Nanobody edits against a DOT1 domain-containing protein

The target is a DOT1 domain-containing protein from Thermodesulforhabdus norvegica.

Target sequence: MLRSEEFRKIYRYYAELYKIHDEVPYRSTSVGMWAVSRPVSIYYFFQKLNLQGRRLFIDAGSGDGVVVAVASIFTNAVGIEIDPELCTLAAQAYRTLDLANASVICGNYLTLNIYYADTIYIYPDKPFDPLADLLKSKNWSGELWVYGLHFPPRGWTLRATETAGRDRLCVYAI

Starting nanobody, numbered sequentially: EVQLVESGGGVVQPGGSLRLSCVASRIISRLNNMAWYRQTPGNQRDWLATIIGGGFKLYADSVKGRFTVSRDNAKNTVYLQMNSLRPEDTALYYCRDDPNQYWGQGTLVTVSS

Folding the sequences together gives this model.
Amino acid sequence: MLRSEEFRKIYRYYAELYKIHDEVPYRSTSVGMWAVSRPVSIYYFFQKLNLQGRRLFIDAGSGDGVVVAVASIFTNAVGIEIDPELCTLAAQAYRTLDLANASVICGNYLTLNIYYADTIYIYPDKPFDPLADLLKSKNWSGELWVYGLHFPPRGWTLRATETAGRDRLCVYAI
Amino acid sequence: EVQLVESGGGVVQPGGSLRLSCVASRIISRLNNMAWYRQTPGNQRDWLATIIGGGFKLYADSVKGRFTVSRDNAKNTVYLQMNSLRPEDTALYYCRDDPNQYWGQGTLVTVSS
Repeated sequence: MLRSEEFRKIYRYYAELYKIHDEVPYRSTSVGMWAVSRPVSIYYFFQKLNLQGRRLFIDAGSGDGVVVAVASIFTNAVGIEIDPELCTLAAQAYRTLDLANASVICGNYLTLNIYYADTIYIYPDKPFDPLADLLKSKNWSGELWVYGLHFPPRGWTLRATETAGRDRLCVYAI
Repeated sequence: EVQLVESGGGVVQPGGSLRLSCVASRIISRLNNMAWYRQTPGNQRDWLATIIGGGFKLYADSVKGRFTVSRDNAKNTVYLQMNSLRPEDTALYYCRDDPNQYWGQGTLVTVSS
């Protein structure tokens, strides 16, 4: 199956899950705000950054699992999510879409050994110094992919910024 | 509906080894990821190890290098090999499909001299 066809299956699943019928760029859901354009931008960014060439992608705070679902088109993708309702929603999506490379672990990413990943993604709603400091303390050699511009990790080197409309994905290394 | 049964617990001396087994019900057609947890009285369950469908294995720092997770898809079974056991490894051990919120009864491991 082509990656674009697999992406459309994922997009349709989440659009139907949240009953997205209009051109409204955001929709309030039982699990928070879901942006109609974000999965498309994420798919574009993952192609641009050659996620296919990576071994293990981890989404720290993966929420409803849409980012992990898209990442699983390219490589092994694992979400870490502490909210059990969101974990269940994500696991249901991966089962329904038959995404063998997508998984979710219900837990705290600060206590899991996520530094086995060569790519760690986060969409922060606040500074994430505990995670950034943990990865530095482990002398982690992977790439930290941060969605948006609001919470750059202090003391990390910005390697690239990918842009799709108003969406940004920033690539950091130690 | 997924049912998981843990076994292989017992009493061992410090430095000893045990191999835990987790057998999935006959209804399961596939397992995307499987995880091991442990729990001491009065505490939350602690995550120990996960094996995902692609074969990647993740371990908590407290058990890395001592415990090994593996799976045998033909037997619908996941294993936890525990070496160099310590008294603080004494706990009730659980396996599950990690997103699933149902817990079995677990298998007890006691490490004491």

Every structure and binding verdict here comes from computation, not measurement.

1. L58F edits a CDR2 leucine that rests against target Y116. With this edit, the starting design is predicted to be outperformed. F58 keeps Y116 and reaches target L56 and I58, so the larger ring probably covers this hydrophobic patch better, although binder I52 and D98 lose some packing. This mutant becomes the parent.

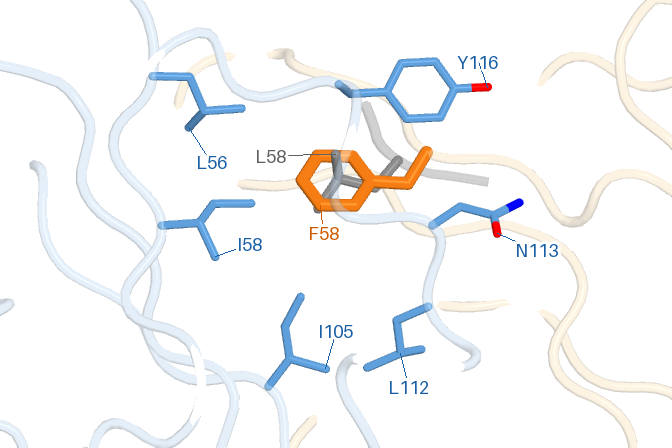
L58F near target L56, I58 and Y116, with the old side chain gray, the new one orange and target residues blue. In every panel, a dashed line is a polar contact in that particular model; some don't hold up in repeat predictions, and the text doesn't count them.

2. L31S and P99T replace a CDR1 leucine with no steady contact and a CDR3 proline lying against target C87, A91 and V104. The computed result is much weaker binding. No reliable pose emerges, so I can't separate the edits or explain the loss. The parent stays.

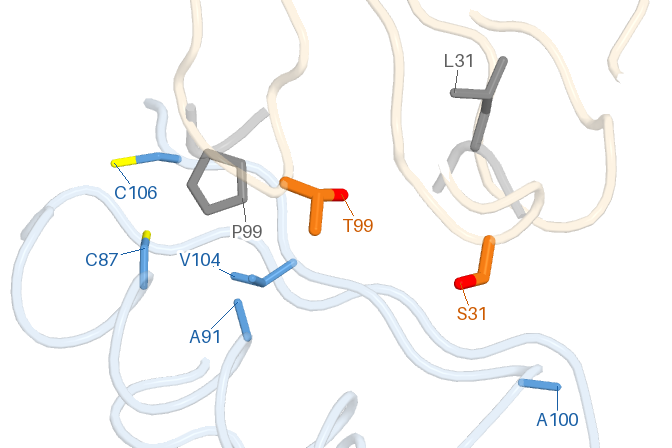
L31S and P99T laid onto the parent's pose, near target C87, A91, A100 and V104.

3. N33L and K57L come together. In CDR1, N33 hydrogen-bonds to target S103 and the V104 backbone and touches I105, while K57 in CDR2 only grazes target Y116. Predicted affinity comes out far behind the parent's, with no trustworthy pose. Leucine may fit poorly against that strand's polar groups, but K57L could also be responsible.

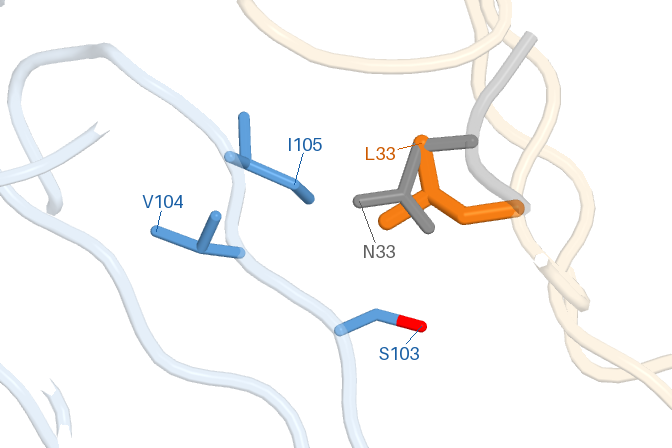
N33L beside target S103, V104 and I105.

4. N33S, D98Q and P99T revisit that asparagine and proline, and also replace binder D98, which just brushes target I105 and C106. Together they are predicted to favor complex formation. S33 and Q98 both lie against I105, Q98 makes a backbone-to-backbone hydrogen bond with C106, and T99 bonds to the V104 backbone. Binder I52 regains target V78, while F58 loses target L56 and I58. Better pairing between CDR3 and the target strand may explain the gain, though no edit is isolated. All three carry forward.

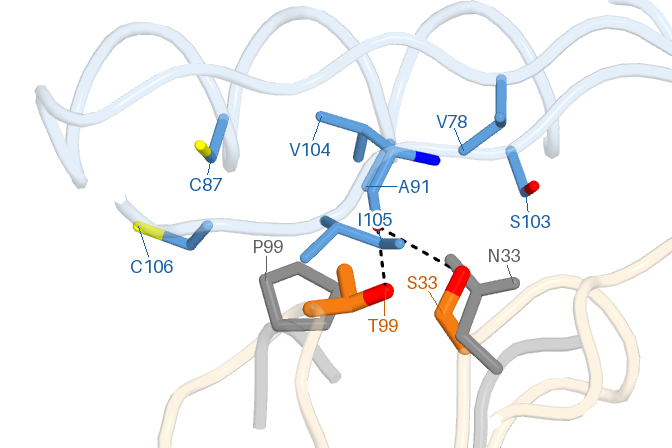
N33S and P99T near target A91, S103, V104, I105 and C106.

5. Y59I changes a CDR2 tyrosine whose backbone bonds to target N113 and whose ring touches Y116. This mutant is predicted to bind about as well as the parent. I59 keeps the N113 bond and adds a backbone bond to Y116, while binder K64 loses its Y116 contact. The ring seems dispensable, but Y59 stays.

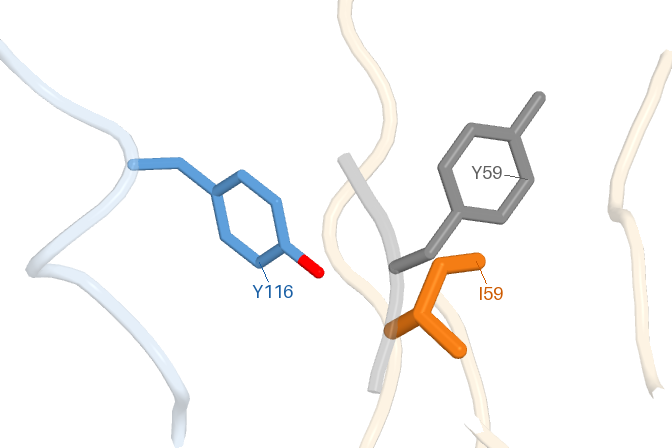
Y59I beside target Y116.

6. S33I and I52L alter the serine against target I105 and the CDR2 isoleucine against target V78. My read of the prediction is a large loss in affinity. The model finds no convincing pose. Both mutants with a bulky hydrophobe at binder position 33 fare badly, hinting at limited room, but each carries another edit. Neither edit is kept.

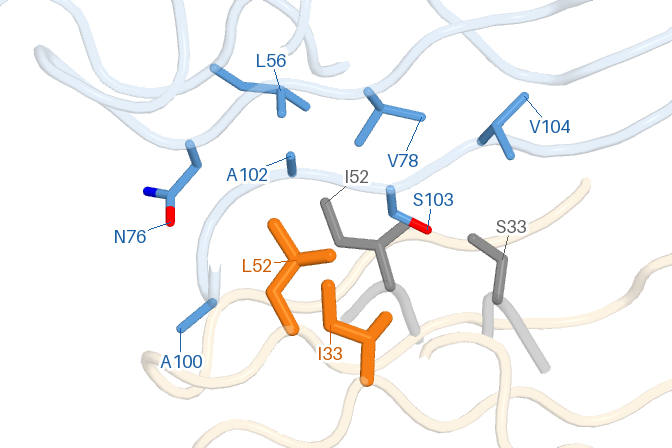
S33I and I52L near target V78, S103 and V104.

7. Q98A trims the glutamine that touches target I105 and pairs with the C106 backbone. If it goes ahead, the parent is expected to be roughly matched. A98 keeps the backbone bond. Both it and binder S33 lose I105, while F58 recovers target L56 and I58. The main chain probably matters more than the glutamine side chain here. Q98 stays.

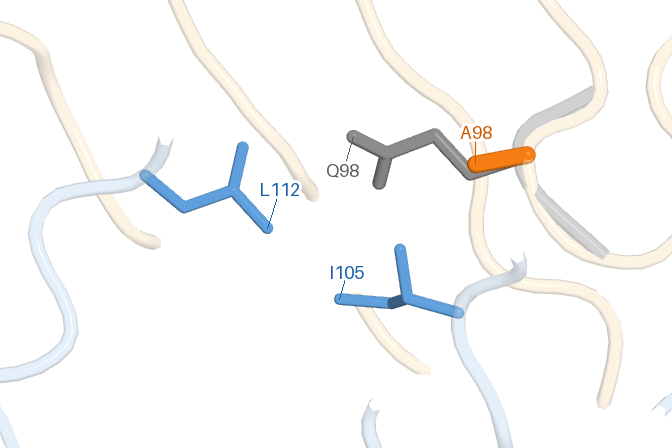
Q98A near target I105 and L112.

8. F56Y and Q101F edit a CDR2 ring against target R55, L56 and N76, and a CDR3 glutamine against target C106. Computed binding is far weaker. Y56 loses R55, F101 adds target C87, and binder S33 trades I105 for a hydrogen bond to S103. These modest shifts don't explain so large a drop, and both edits are discarded.

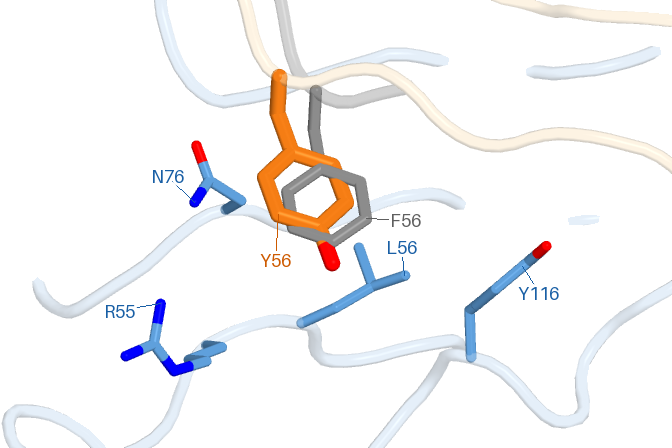
F56Y near target R55, L56 and N76.

9. S29D, I52M and F56M change a CDR1 serine that skims target R95, the isoleucine on target V78, and the ring on target R55, L56 and N76. Modelled affinity falls far behind the parent's. No dependable pose results. Flexible methionines may fill the CDR2 patch less well, but the three edits can't be untangled.

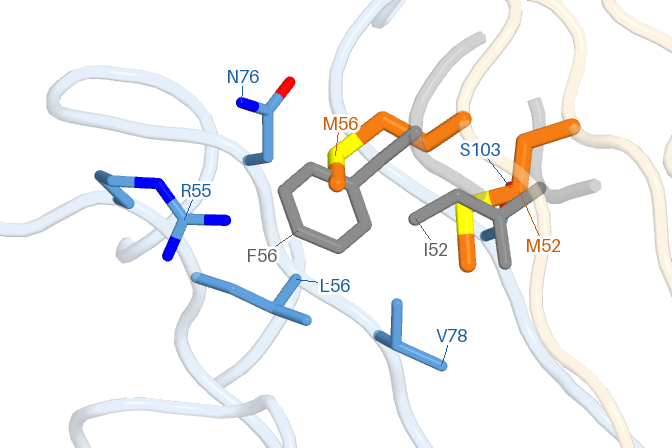
I52M and F56M near target L56, N76 and V78.

10. L31S and Q98L replace the leucine, which in this parent contacts target Y94, R95 and A100, and the glutamine at target I105 and C106. The pair is predicted to disfavor complex formation. L98 keeps the glutamine's contacts, but S31 makes only glancing ones. Further off, binder W47 loses target L112, and binder Y59 and D61 lose their bonds to target N113. Loosening at that end may be the cost. The parent stands.

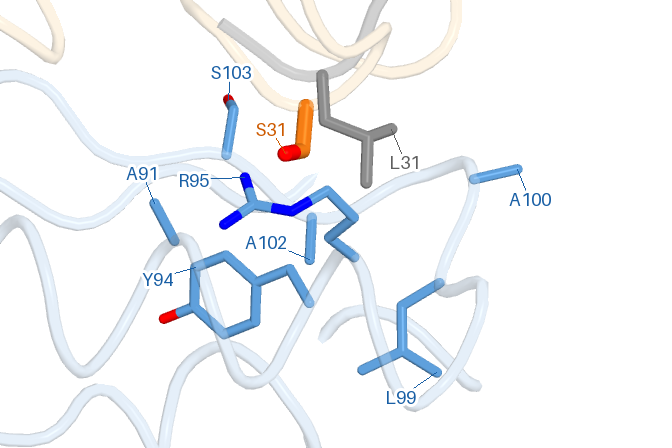
L31S near target Y94, R95, A100 and S103.

11. Q98F edits the same glutamine alone, at target I105 and C106. This mutant is predicted to be a weaker binder than the parent. F98 keeps both contacts and reaches target L112, while binder S33 loses I105. Alanine loses that contact too without penalty, so I suspect the ring's bulk, though the contacts don't establish it. Q98 stays again.

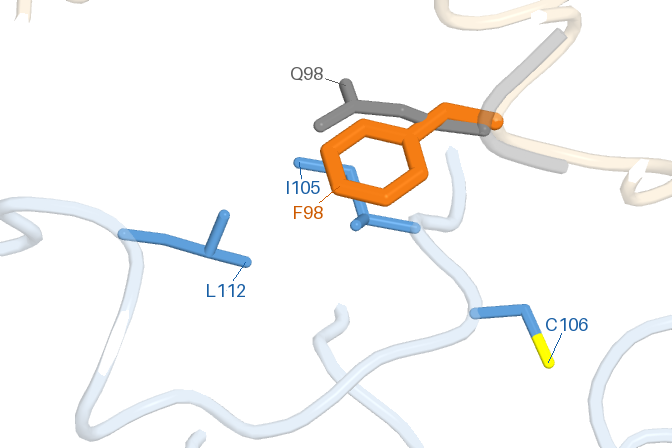
Q98F among target I105, C106 and L112.

12. T99K replaces the threonine bonded to the backbone of target V104. I read the prediction as a loss in affinity. K99 forms a salt bridge with target D98, but the nanobody sits in a different pose. The new charge pair apparently can't compensate for giving up the earlier fit, so T99 remains.

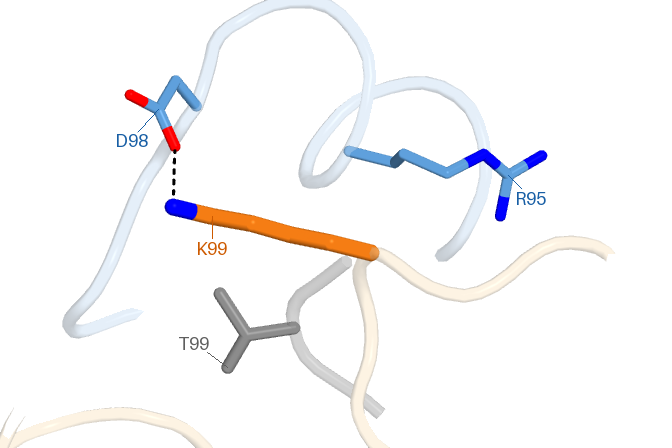
T99K near target R95 and D98, with the old binder laid onto the new pose.

13. S29D and F58I change the serine skimming target R95 and the phenylalanine on target Y116. With these edits, the parent is expected to remain the better binder. D29 gains a salt bridge to R95, and the new isoleucine touches target L56 and Y116. Given the first mutant, losing the aromatic ring is my suspect, though D29 isn't cleared.

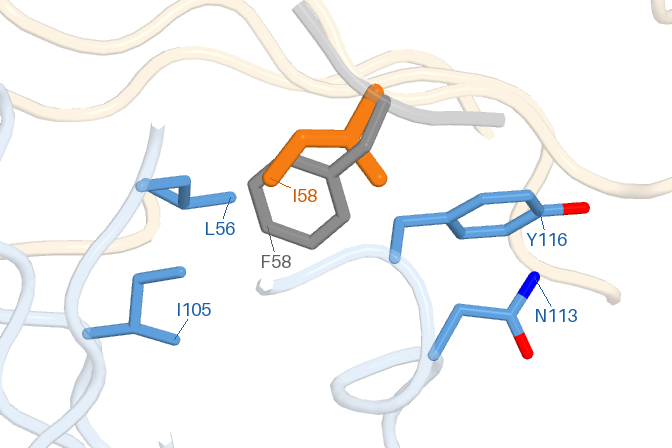
F58I near target L56, I105 and Y116.

14. R30K, L31D and F56R alter a CDR1 arginine salt-bridged to target D98, the leucine on target Y94, R95 and A100, and the ring on target R55, L56 and N76. The calculation gives much weaker binding and no credible pose. Charges may suit those two hydrophobic positions poorly, particularly arginine beside target R55, but no edit is isolated. None is kept.

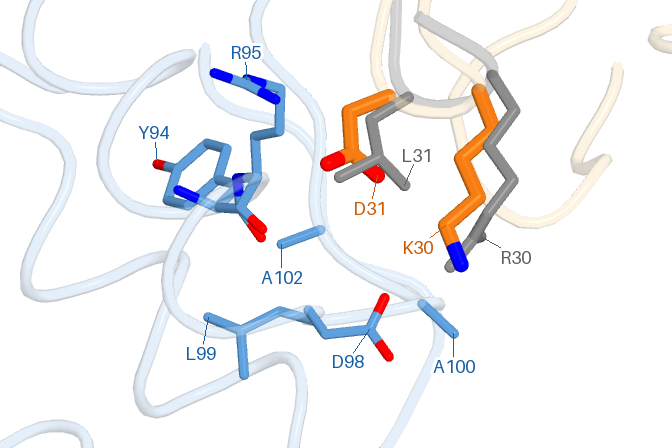
R30K and L31D laid onto the parent's pose, near target Y94, R95 and D98.

15. Y59S, T99Y and Q101M replace the tyrosine at target N113 and Y116, the threonine bonded to target V104, and the glutamine on target C106. Predicted affinity comes out far behind the parent's. S59 keeps the N113 bond, but Y99 lies against target Y94 and R95, M101 only grazes target T88, and binder Q98 loses its C106 bond. CDR3 appears to leave the strand, perhaps because tyrosine is too large there. The parent is unchanged.

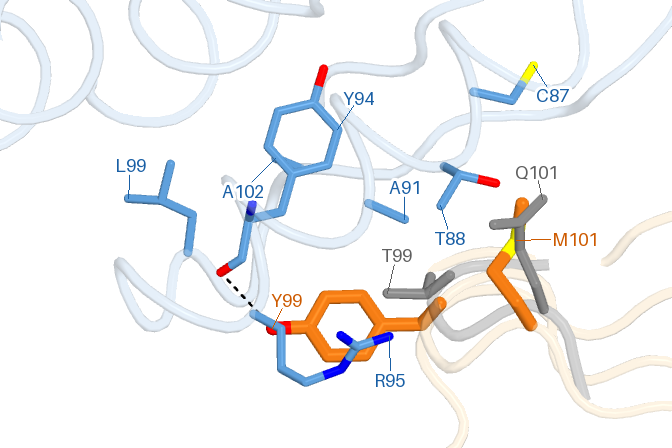
T99Y and Q101M near target T88, Y94 and R95, with the old binder laid onto the new pose.

16. L31S and N100G replace the leucine on target Y94, R95 and A100 and a CDR3 asparagine with no lasting contact. In the model, the pair favors complex formation. S31 bonds through its backbone to target S103, and binder Q101 now touches target P84 and bonds to its backbone, while F56 loses target R55. G100 has no steady contact either, but may let the loop settle. L31S also appears in two losing mutants, so its value seems to depend on context, or glycine supplies the gain. Both carry forward.

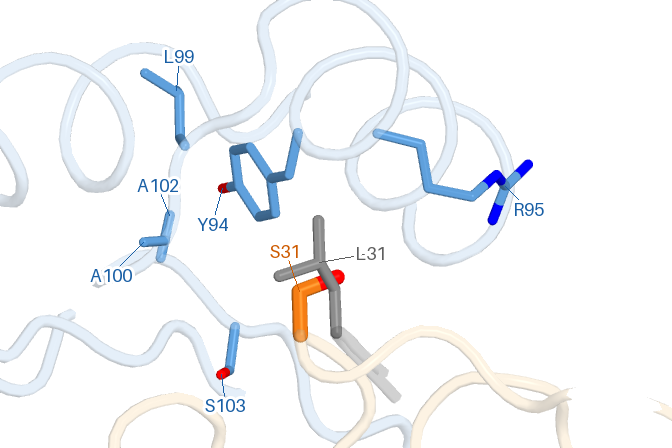
L31S near target Y94, R95, A100 and S103.

That last mutant is the best overall, combining L31S, N33S, L58F, D98Q, P99T and N100G. Its interface is confidently modelled, and it is predicted to bind far better than the starting design.

Final sequence: EVQLVESGGGVVQPGGSLRLSCVASRIISRSNSMAWYRQTPGNQRDWLATIIGGGFKFYADSVKGRFTVSRDNAKNTVYLQMNSLRPEDTALYYCRDQTGQYWGQGTLVTVSS

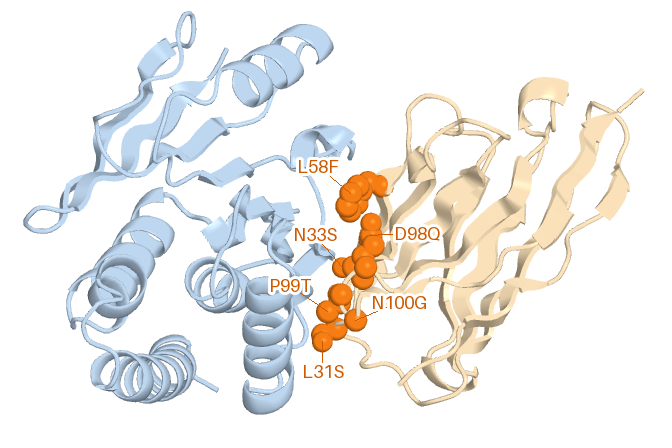
The final complex, with the target pale blue, the binder pale orange and side chains that differ from the start as orange spheres.

The predictions favor a binder that hydrogen-bonds along the target strand from S103 to C106. The backbones of binder S31 and G53 meet S103, T99 meets V104, and Q98 pairs with C106. Small polar side chains suit binder positions 33 and 99, and position 98 accepts glutamine or alanine. Binder Q101 extends the interface to target P84, and S31 is favored only in combination with G100.

Alongside, the models favor hydrophobic packing by the binder, with I52 on target V78, F56 on L56, an aromatic F58 on Y116, and framework W47 on L112. Framework D61 bonds to target N113 and Y115 and forms a salt bridge with K138, though it and W47 are never varied. Binder position 59 seems to contribute mainly through its backbone.

The clearest things to avoid are phenylalanine at binder position 98 and lysine at 99, each predicted to weaken binding on its own. Bulky hydrophobes at 33 and replacements at 52, 56 or 101 also look unfavorable, but only from combined edits. Neither mutant that adds a salt bridge to the target's R95 or D98 improves predicted binding.